# Reading a Minibinder Interface on a DUF2513 Domain Protein

Trp31 is the most distinctive residue of this site: a broad aromatic side chain on a strand of the target, the DUF2513 domain-containing protein from Helicobacter sp. 12S02634-8. Around it lie Lys30 and His33 on strands, Glu35 on a helix, and a loop stretch from Pro41 to Glu45, with Tyr76 on another loop. The site therefore mixes greasy surface with charge of both signs.

The binder is a minibinder of 64 residues that meets this surface with its first two helices and the loop between them. Nobody has measured binding here; the structures and every effect described come from a structure prediction model. Below, "the parent" means the best design so far, and each mutant is compared with it.

Target sequence: MEKEMKNIELFDRYTGLIFTELLEEFPLKKWIHIESFTKIPLVNELEHPYENKIFIGTLQWLAEEGYIKMKTPNHYGAECILTGKALALLKSKPKSIQENGKSYGEMLIEMSKIAGGEGFNAVVNAILSKIL

Starting binder sequence: SLEALLERHVGYAPTPEAAPFIEKPFDRHIRVYLKKRGYSPEAIDEITAEFLRRYREQVREKLA

Predicted starting complex, target first:
Amino acid sequence: MEKEMKNIELFDRYTGLIFTELLEEFPLKKWIHIESFTKIPLVNELEHPYENKIFIGTLQWLAEEGYIKMKTPNHYGAECILTGKALALLKSKPKSIQENGKSYGEMLIEMSKIAGGEGFNAVVNAILSKIL
Amino acid sequence: SLEALLERHVGYAPTPEAAPFIEKPFDRHIRVYLKKRGYSPEAIDEITAEFLRRYREQVREKLA
């Protein structure tokens, strides 16, 4: 199938966005607010729609795999910080880039500021190839 | 009740950074609650403003 599964596409995108958000102010802990990432407003305490469930699952998976620490999440978000494992990964450089190249973290932040999102997705996929 | 909703949303704001993020869904939830009960738009605005003021006050006290 030429189209990747929606849950994996969301997981990839959310992972990149979470890492970018947490890296920009590291080592300060950051409130990760679900609505800010999924763009789906909750008007009451109803059950989360699919996209929000995937975002919550992404946070939980990253915490369980040792890439973030988070306080007990509530219905709207969690206070998070990158672990040393995640920081080491984000400070490393792609093998295909010479000594003067940018780290994965630097590329994530740079690409997050560019419209289109293709560069951002490419950096995320490179990072995830190291994790997965 | 709106009082229970207030208590819960104060609890959802664990840091000063989170507080304005939590305020937004609280505002929306207050308005949905009041609209379902037939309040006028003017009453909804007035009551929502009062509960948001109380939210901010209680969060500030909690996190002090």
């Amino acid at each position: 199938m030429e189209k990747e599964m929606k849950n994996i596409e969301l997981f990839d995108r959310y992972t990149g966005l979470i890492f970018t958000e947490l890296l920009e102010e590291f080592p300060l802990k950051k409130w990760i607010h679900i609505e800010s990432f999924t763009k789906i407003p909750l008007v009451n305490e109803l059950e989360h729609p699919y996209e929000n469930k995937i975002f919550i699952g992404t946070l939980q998976w990253l915490a369980e795999e040792g890439y973030i620490k988070m306080k007990t999440p509530n219905h709207y978000g969690a206070e998070c910080i990158l672990t040393g494992k995640a920081l080491a990964l984000l400070k490393s450089k792609p093998k295909s880039i010479q000594e003067n190249g940018k780290s994965y973290g630097e590329m994530l932040i740079e690409m997050s500021k560019i419209a289109g999102g293709e560069g951002f997705n490419a950096v995320v996929n490179a990072i995830l190839s190291k994790i997965l | 009740s709106l009082e229970a909703l207030l208590e819960r949303h104060v609890g959802y704001a664990p840091t000063p950074e989170a507080a304005p993020f939590i305020e937004k869904p609280f505002d929306r939830h207050i308005r949905v609650y009041l609209k379902k009960r037939g309040y006028s738009p003017e009453a909804i605005d007035e009551i929502t403003a009062e509960f948001l003021r109380r939210y901010r006050e209680q969060v500030r006290e909690k996190l002090a």

1. Does the A4G mutant retain less affinity for the target than the parent? Yes, it is predicted to retain far less, so the parent stays as it is. Ala4 sits on the binder's helix 1 and has no steady contact with the target. With glycine there, the model no longer places the binder reliably. The contacts do not explain so large an effect. Glycine is more flexible than alanine, so a less stable helix is a possible reason, but only an inference.

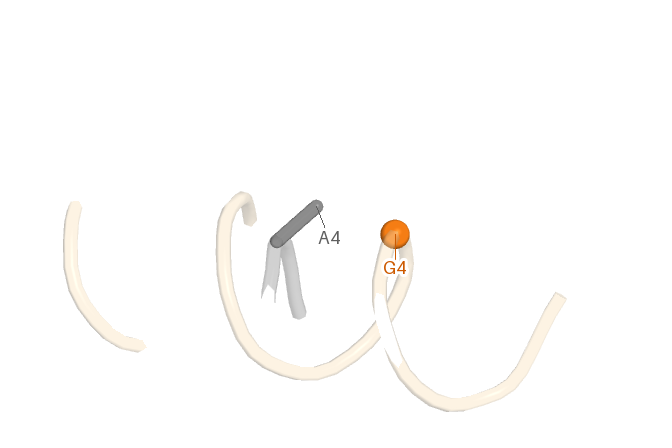
Close-up of A4G, with the old side chain gray and the new one orange; no target residue, which would be blue, is close enough to be drawn. These views use one predicted model apiece and draw its polar contacts as dashes; the discussion ignores those that don't recur across predictions.

2. With respect to the target, does the S1G + P25V + H29V mutant bind more tightly than the parent? No; binding is predicted to be far weaker, and the mutations are dropped. In the parent, Ser1 touches nothing steadily, Pro25 on helix 2 rests against the target's Tyr76, and His29, one turn further along, covers Val43, Asn44 and Glu45. The mutant has no dependable predicted pose, so its new contacts cannot be read. Three mutations arrive together, and this result cannot say which one matters.

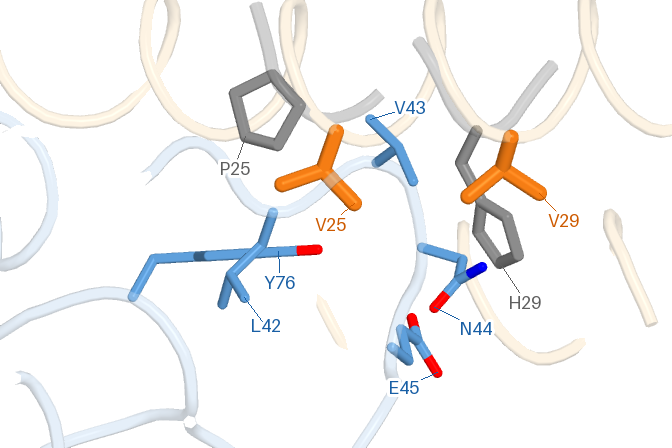
Close-up of P25V and H29V, laid onto the earlier design's pose, with target residues Leu42, Val43, Asn44, Glu45 and Tyr76.

3. Would Y12R + F21I + H29N hurt how this binder sticks to the target? Yes, it is predicted to hurt badly, and the parent is kept. Tyr12 on helix 1 lies against Glu45, Asn74 and Tyr76 of the target, with hydrogen bonds to Glu45 and, through its own backbone, to Asn74. Phe21 on helix 2 covers Trp31 and His33, and His29 covers the Val43 to Glu45 loop. The model loses its confident placement. Arginine's charge could suit Glu45, so the likelier cost is the loss of two aromatic side chains, though the three mutations are not separated.

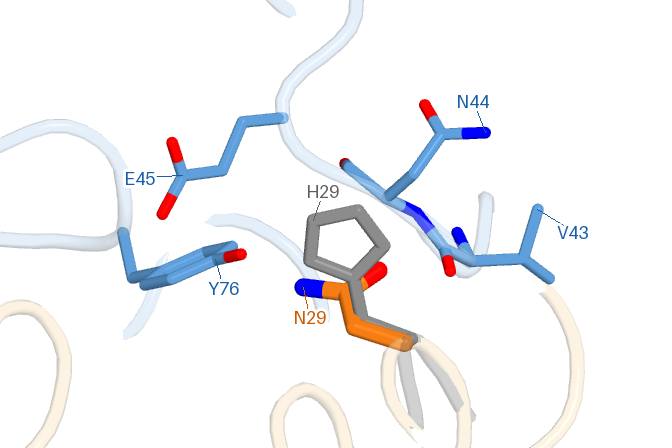
Close-up of H29N, laid onto the earlier design's pose, with target residues Val43, Asn44, Glu45 and Tyr76.

4. Would the P25I + H29Q mutant bind the target better or worse than the parent? Far worse, by the model's prediction, so neither mutation is carried forward. Pro25 touches Tyr76 and His29 touches Val43, Asn44 and Glu45, as before. Isoleucine is still hydrophobic and glutamine still polar, yet the binder has no trustworthy position in the prediction. The contacts do not show why, nor which mutation is responsible.

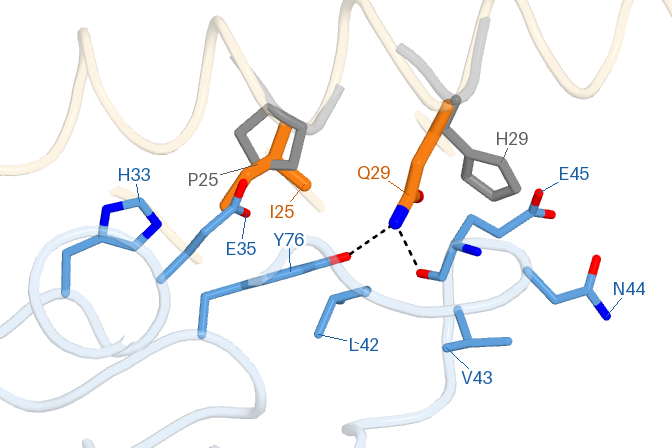
Close-up of P25I and H29Q, with target residues including Glu35, Leu42, Val43, Asn44, Glu45 and Tyr76.

5. Does the G11E + H29V mutant represent an improvement in binding to the target? Yes, a predicted improvement, and it becomes the new parent. Position 11, on helix 1, has no steady target contact before or after. At position 29, valine keeps the contacts with Val43 and Asn44 but gives up the one with Glu45. Elsewhere, the binder's Ile22 now also reaches Trp31. A hydrophobic side chain plausibly suits Val43, but the two mutations come together, so neither can claim the gain.

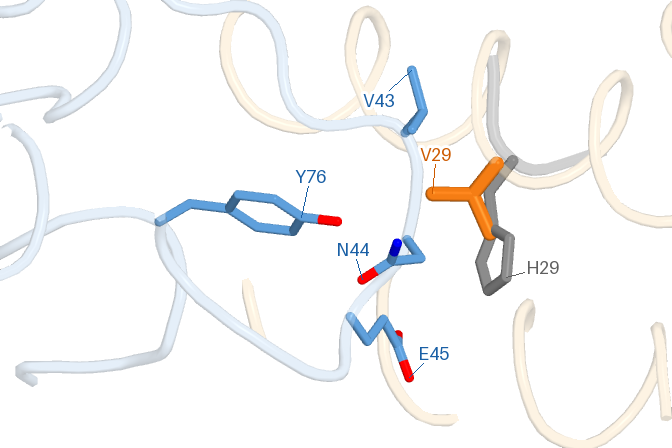
Close-up of H29V, with target residues Val43, Asn44, Glu45 and Tyr76.

6. With respect to the target, would you kindly let me know whether the F26L mutant is predicted to be an improvement on the parent? No, a large step backward, and Phe26 stays. This helix 2 residue does not touch the target steadily, and neither does its leucine replacement. The losses appear at its neighbours: Ile22 leaves Trp31, Val29 leaves Asn44 and Val32 leaves Val43. Leucine lacks phenylalanine's ring, so Phe26 may help hold helix 2 in position from behind the interface.

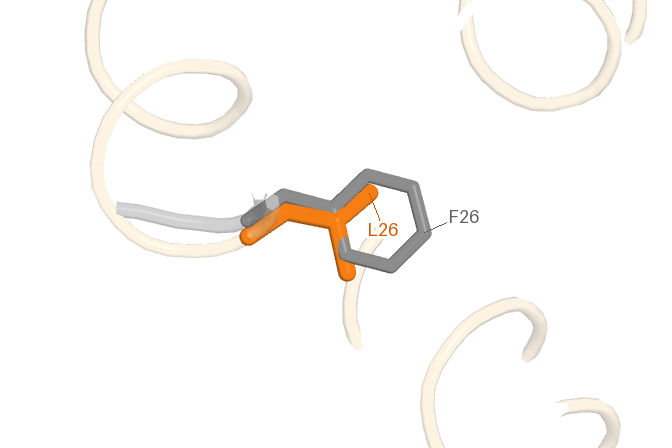
Close-up of F26L; no target residue is close enough to be drawn.

7. Does the Y12N + E17F mutant retain less affinity for the target than the parent? Yes, far less is the prediction, and the parent is unchanged. Tyr12 contacts Asn74 and Tyr76. Glu17, at the start of helix 2, forms a salt bridge with Lys30, lies against Trp31 and hydrogen-bonds to that residue's backbone. No reliable pose remains in the mutant. Phenylalanine might like Trp31 but cannot answer the charge of Lys30, which is a likely part of the cost; Y12N may contribute as well.

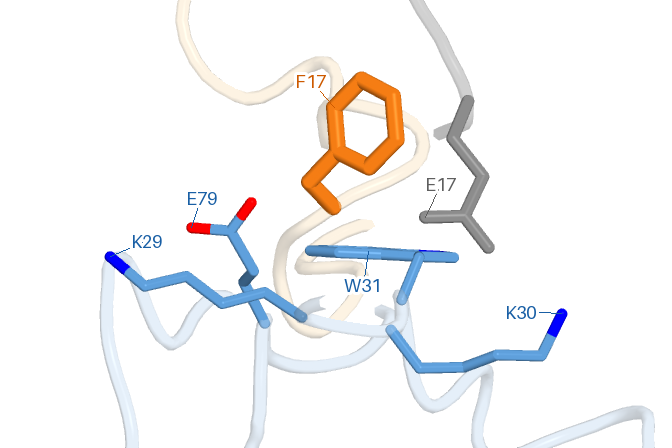
Close-up of E17F, laid onto the earlier design's pose, with target residues Lys29, Lys30, Trp31 and Glu79.

8. With respect to the target, does the H9F + T15S + V32A mutant bind more tightly than the parent? No; much weaker binding is predicted, and all three mutations are dropped. His9 on helix 1 touches Glu45 and Tyr76 and hydrogen-bonds to Tyr76. Thr15, in the loop between the helices, only grazes Glu79, while Val32 on helix 2 covers Val43. The model cannot settle on a pose for the mutant. Phenylalanine is aromatic like histidine but cannot make its side-chain hydrogen bond, a plausible loss that this combination does not isolate.

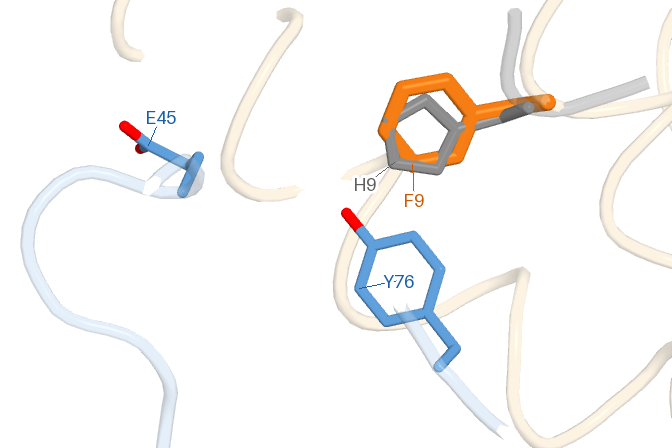
Close-up of H9F, with target residues Glu45 and Tyr76.

9. Would Y12Q + F21W + I22V hurt how this binder sticks to the target? Yes, severely, according to the prediction, and the parent remains. Tyr12 meets Asn74 and Tyr76; Phe21 meets Trp31 and His33, with a backbone hydrogen bond to His33; Ile22 sits between Trp31 and Tyr76. The mutant's placement is not dependable. Glutamine has no aromatic ring, tryptophan is bulkier than phenylalanine and valine is smaller than isoleucine, so changes of shape may matter, but no single one can be blamed.

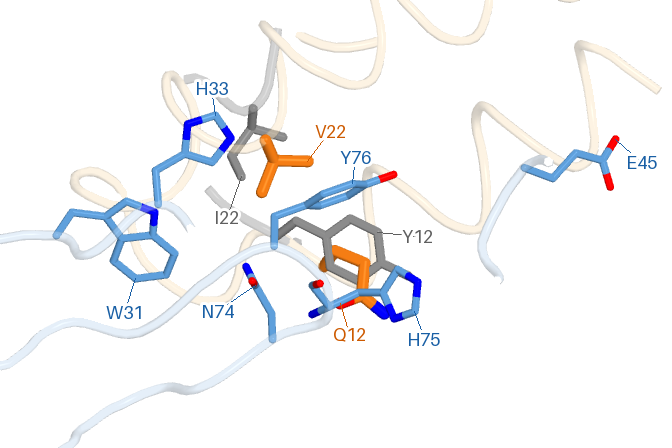
Close-up of Y12Q and I22V, with target residues including Trp31, His33, Glu45, Asn74 and Tyr76.

10. Would the P25V mutant bind the target better or worse than the parent? Far worse, the model predicts, so Pro25 stays. Here the mutation stands alone. Proline's contact is with Tyr76, and valine is also hydrophobic and of similar size, yet confidence in the pose is lost. The contacts offer no clear explanation for such a large drop.

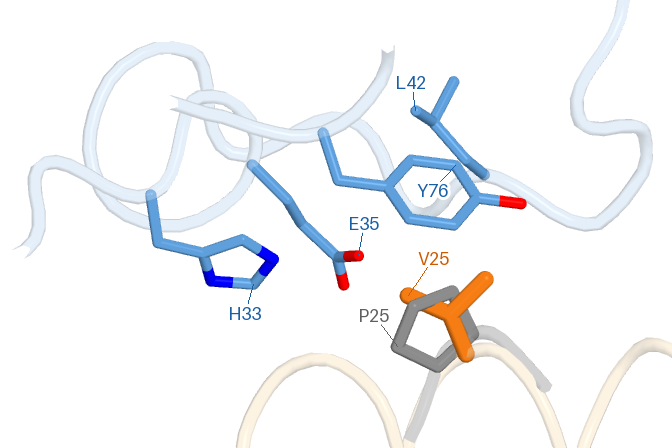
Close-up of P25V, with target residues His33, Glu35, Leu42 and Tyr76.

11. Does the P14N + V29Y mutant represent an improvement in binding to the target? No, a large predicted regression, and the parent is kept. Pro14, in the loop between the helices, lies against Trp31 and Thr72, and Val29 against Val43 and Asn44. With both replaced, the model finds no firm placement. Asparagine is polar where proline offered Trp31 a greasy face, and tyrosine is much larger than valine; either could be the problem.

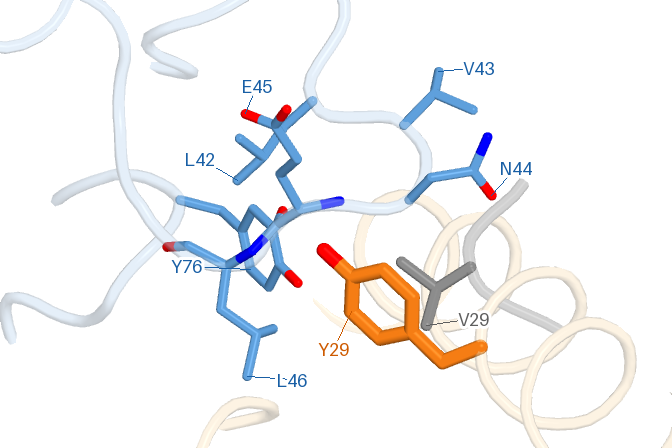
Close-up of V29Y, with target residues including Leu42, Val43, Asn44, Glu45 and Tyr76.

12. With respect to the target, would you kindly let me know whether the E17I + R28W mutant is predicted to be an improvement on the parent? No, it is a large step backward, and both original residues stay. Glu17 pairs with Lys30 and also engages Trp31. Arg28, on helix 2, pairs with Glu35, hydrogen-bonds to the backbone of Leu42, and touches Pro41 and Val43. The mutant has no credible pose. Both replacements are uncharged, so two salt bridges lose a partner at once, which probably explains much of the drop without dividing it between them.

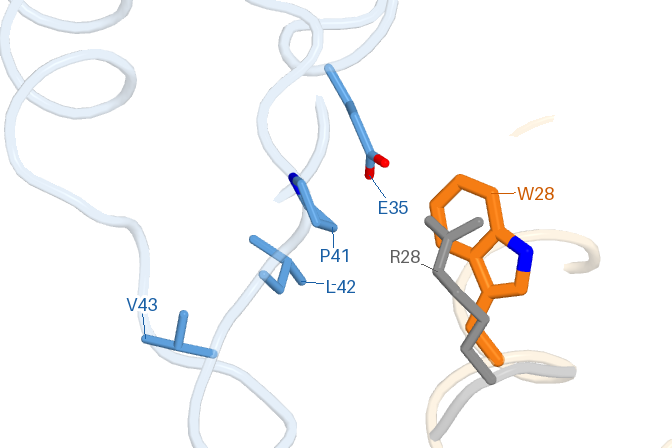
Close-up of R28W, with target residues Glu35, Pro41, Leu42 and Val43.

13. Does the F21Y mutant retain less affinity for the target than the parent? No, it is predicted to hold more, and it becomes the new parent. Tyrosine keeps the contacts with Trp31 and His33, along with the backbone hydrogen bond to His33. It differs from phenylalanine by one hydroxyl group, for which no new contact is listed. The aromatic ring is evidently tolerated here, but the contacts do not explain the gain.

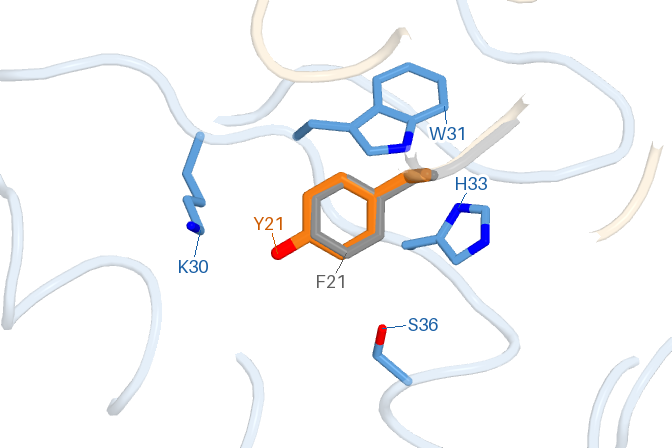
Close-up of F21Y, with target residues Lys30, Trp31, His33 and Ser36.

14. With respect to the target, does the Y21F + P25V + D27G mutant bind more tightly than the parent? Yes, tighter binding is predicted, and this mutant becomes the new parent. Phe21 returns, still covering Trp31 and His33 but without the backbone hydrogen bond. Val25 touches Leu42 as well as Tyr76, while Val29 loses Asn44. Position 27 has no steady target contact either way. Now compare mutant 10: restoring Phe21 makes D27G the only difference between the two designs. In this setting, then, D27G is what makes P25V acceptable to the model, though the contacts do not reveal how.

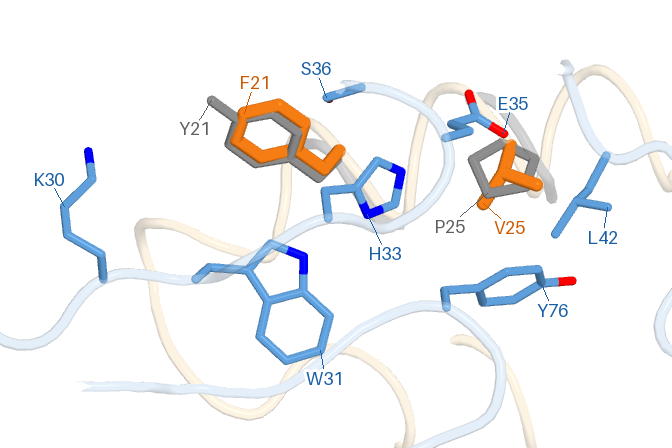
Close-up of Y21F and P25V, with target residues including Trp31, His33, Glu35, Leu42 and Tyr76.

15. Would L5I hurt how this binder sticks to the target? No, there is likely no real effect, and the parent keeps Leu5. This helix 1 residue only brushes Glu45, and isoleucine does the same. Val29 regains its contact with Asn44, without a visible benefit in the prediction. Leucine and isoleucine are equally hydrophobic and equal in size, which fits a neutral result at the edge of the interface.

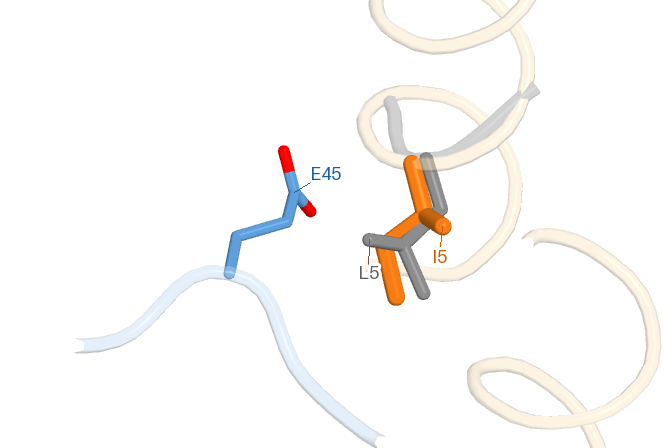
Close-up of L5I, with target residue Glu45.

16. Would the R8P mutant bind the target better or worse than the parent? Far worse, in the model's estimate, so Arg8 stays. On helix 1, Arg8 lies against Glu45 and forms a salt bridge with it. The mutant has no confident placement. Proline is uncharged and fits poorly within a helix, so losing the charge pair, disturbing the helix, or both could be behind the drop.

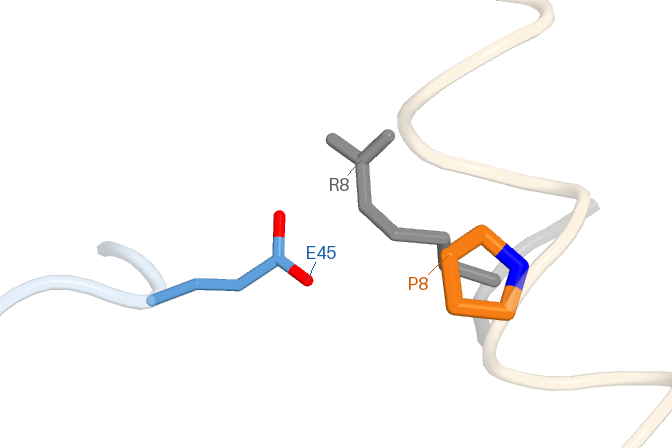
Close-up of R8P, laid onto the earlier design's pose, with target residue Glu45.

17. Does the L5F + R28A mutant represent an improvement in binding to the target? No, a large regression is predicted, and the parent stands. Leu5 merely grazes Glu45, whereas Arg28 holds a salt bridge with Glu35, a hydrogen bond to the backbone of Leu42 and a contact with Pro41. The pose is no longer reliable. Alanine is small and uncharged and cannot replace those interactions, a likely reason, although L5F is not ruled out.

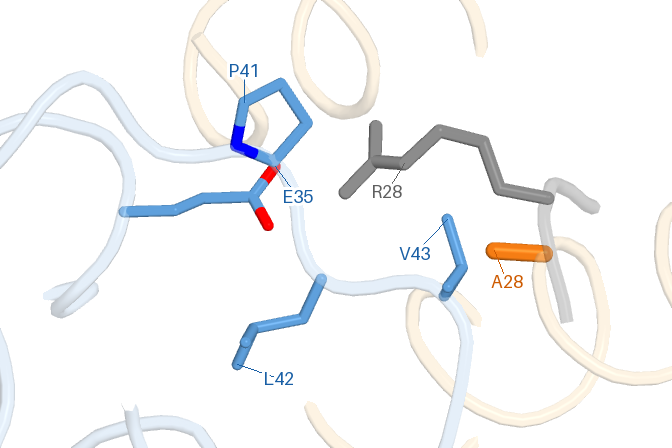
Close-up of R28A, laid onto the earlier design's pose, with target residues Glu35, Pro41, Leu42 and Val43.

The best design overall is the mutant from paragraph 14. Relative to the starting binder it carries G11E + P25V + D27G + H29V, with phenylalanine at position 21 as at the outset. It is predicted to bind far better than the start, through a confidently modelled interface.

Final binder sequence: SLEALLERHVEYAPTPEAAPFIEKVFGRVIRVYLKKRGYSPEAIDEITAEFLRRYREQVREKLA

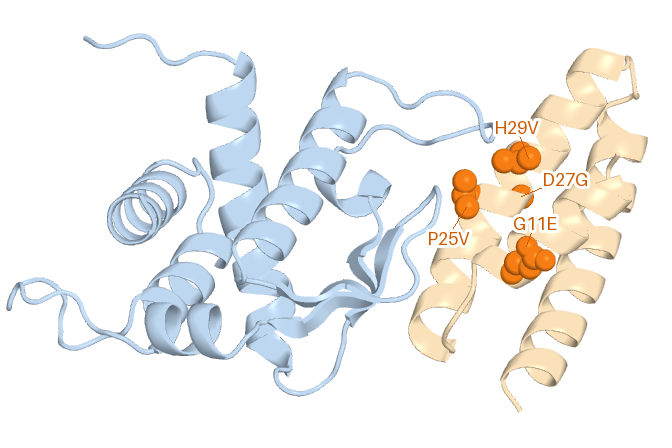
The whole final complex, with the target pale blue, the binder pale orange, and the side chains that differ from the start shown as orange spheres.

What does this target want from a binder? The predictions favor a hydrophobic cover over Trp31, supplied by Pro14, Ala18, Phe21 and Ile22. Position 21 accepts phenylalanine or tyrosine; isoleucine and tryptophan appear only in failed combinations, so their own effects remain open.

Around that patch, the predictions favor matched charges: Glu17 for Lys30, Arg28 for Glu35 and Arg8 for Glu45. Uncharged replacements at all three positions accompany large losses, but only R8P is tested alone, and proline may also disturb the helix.

Near Tyr76, His9 and Tyr12 combine aromatic rings with hydrogen bonding, and no replacement tried at either succeeds, always in company with other mutations. Along the loop at Val43, small hydrophobic side chains at positions 29 and 32 look suitable; valine at 29 sits in the best design, though it also features in a failed combination. Valine at 25 is favored only alongside glycine at 27.

Finally, avoid judging a position by contact alone. A4G and F26L each cause a large predicted loss without any steady target contact of their own, so the residues that support the helices deserve as much care as those that touch the target.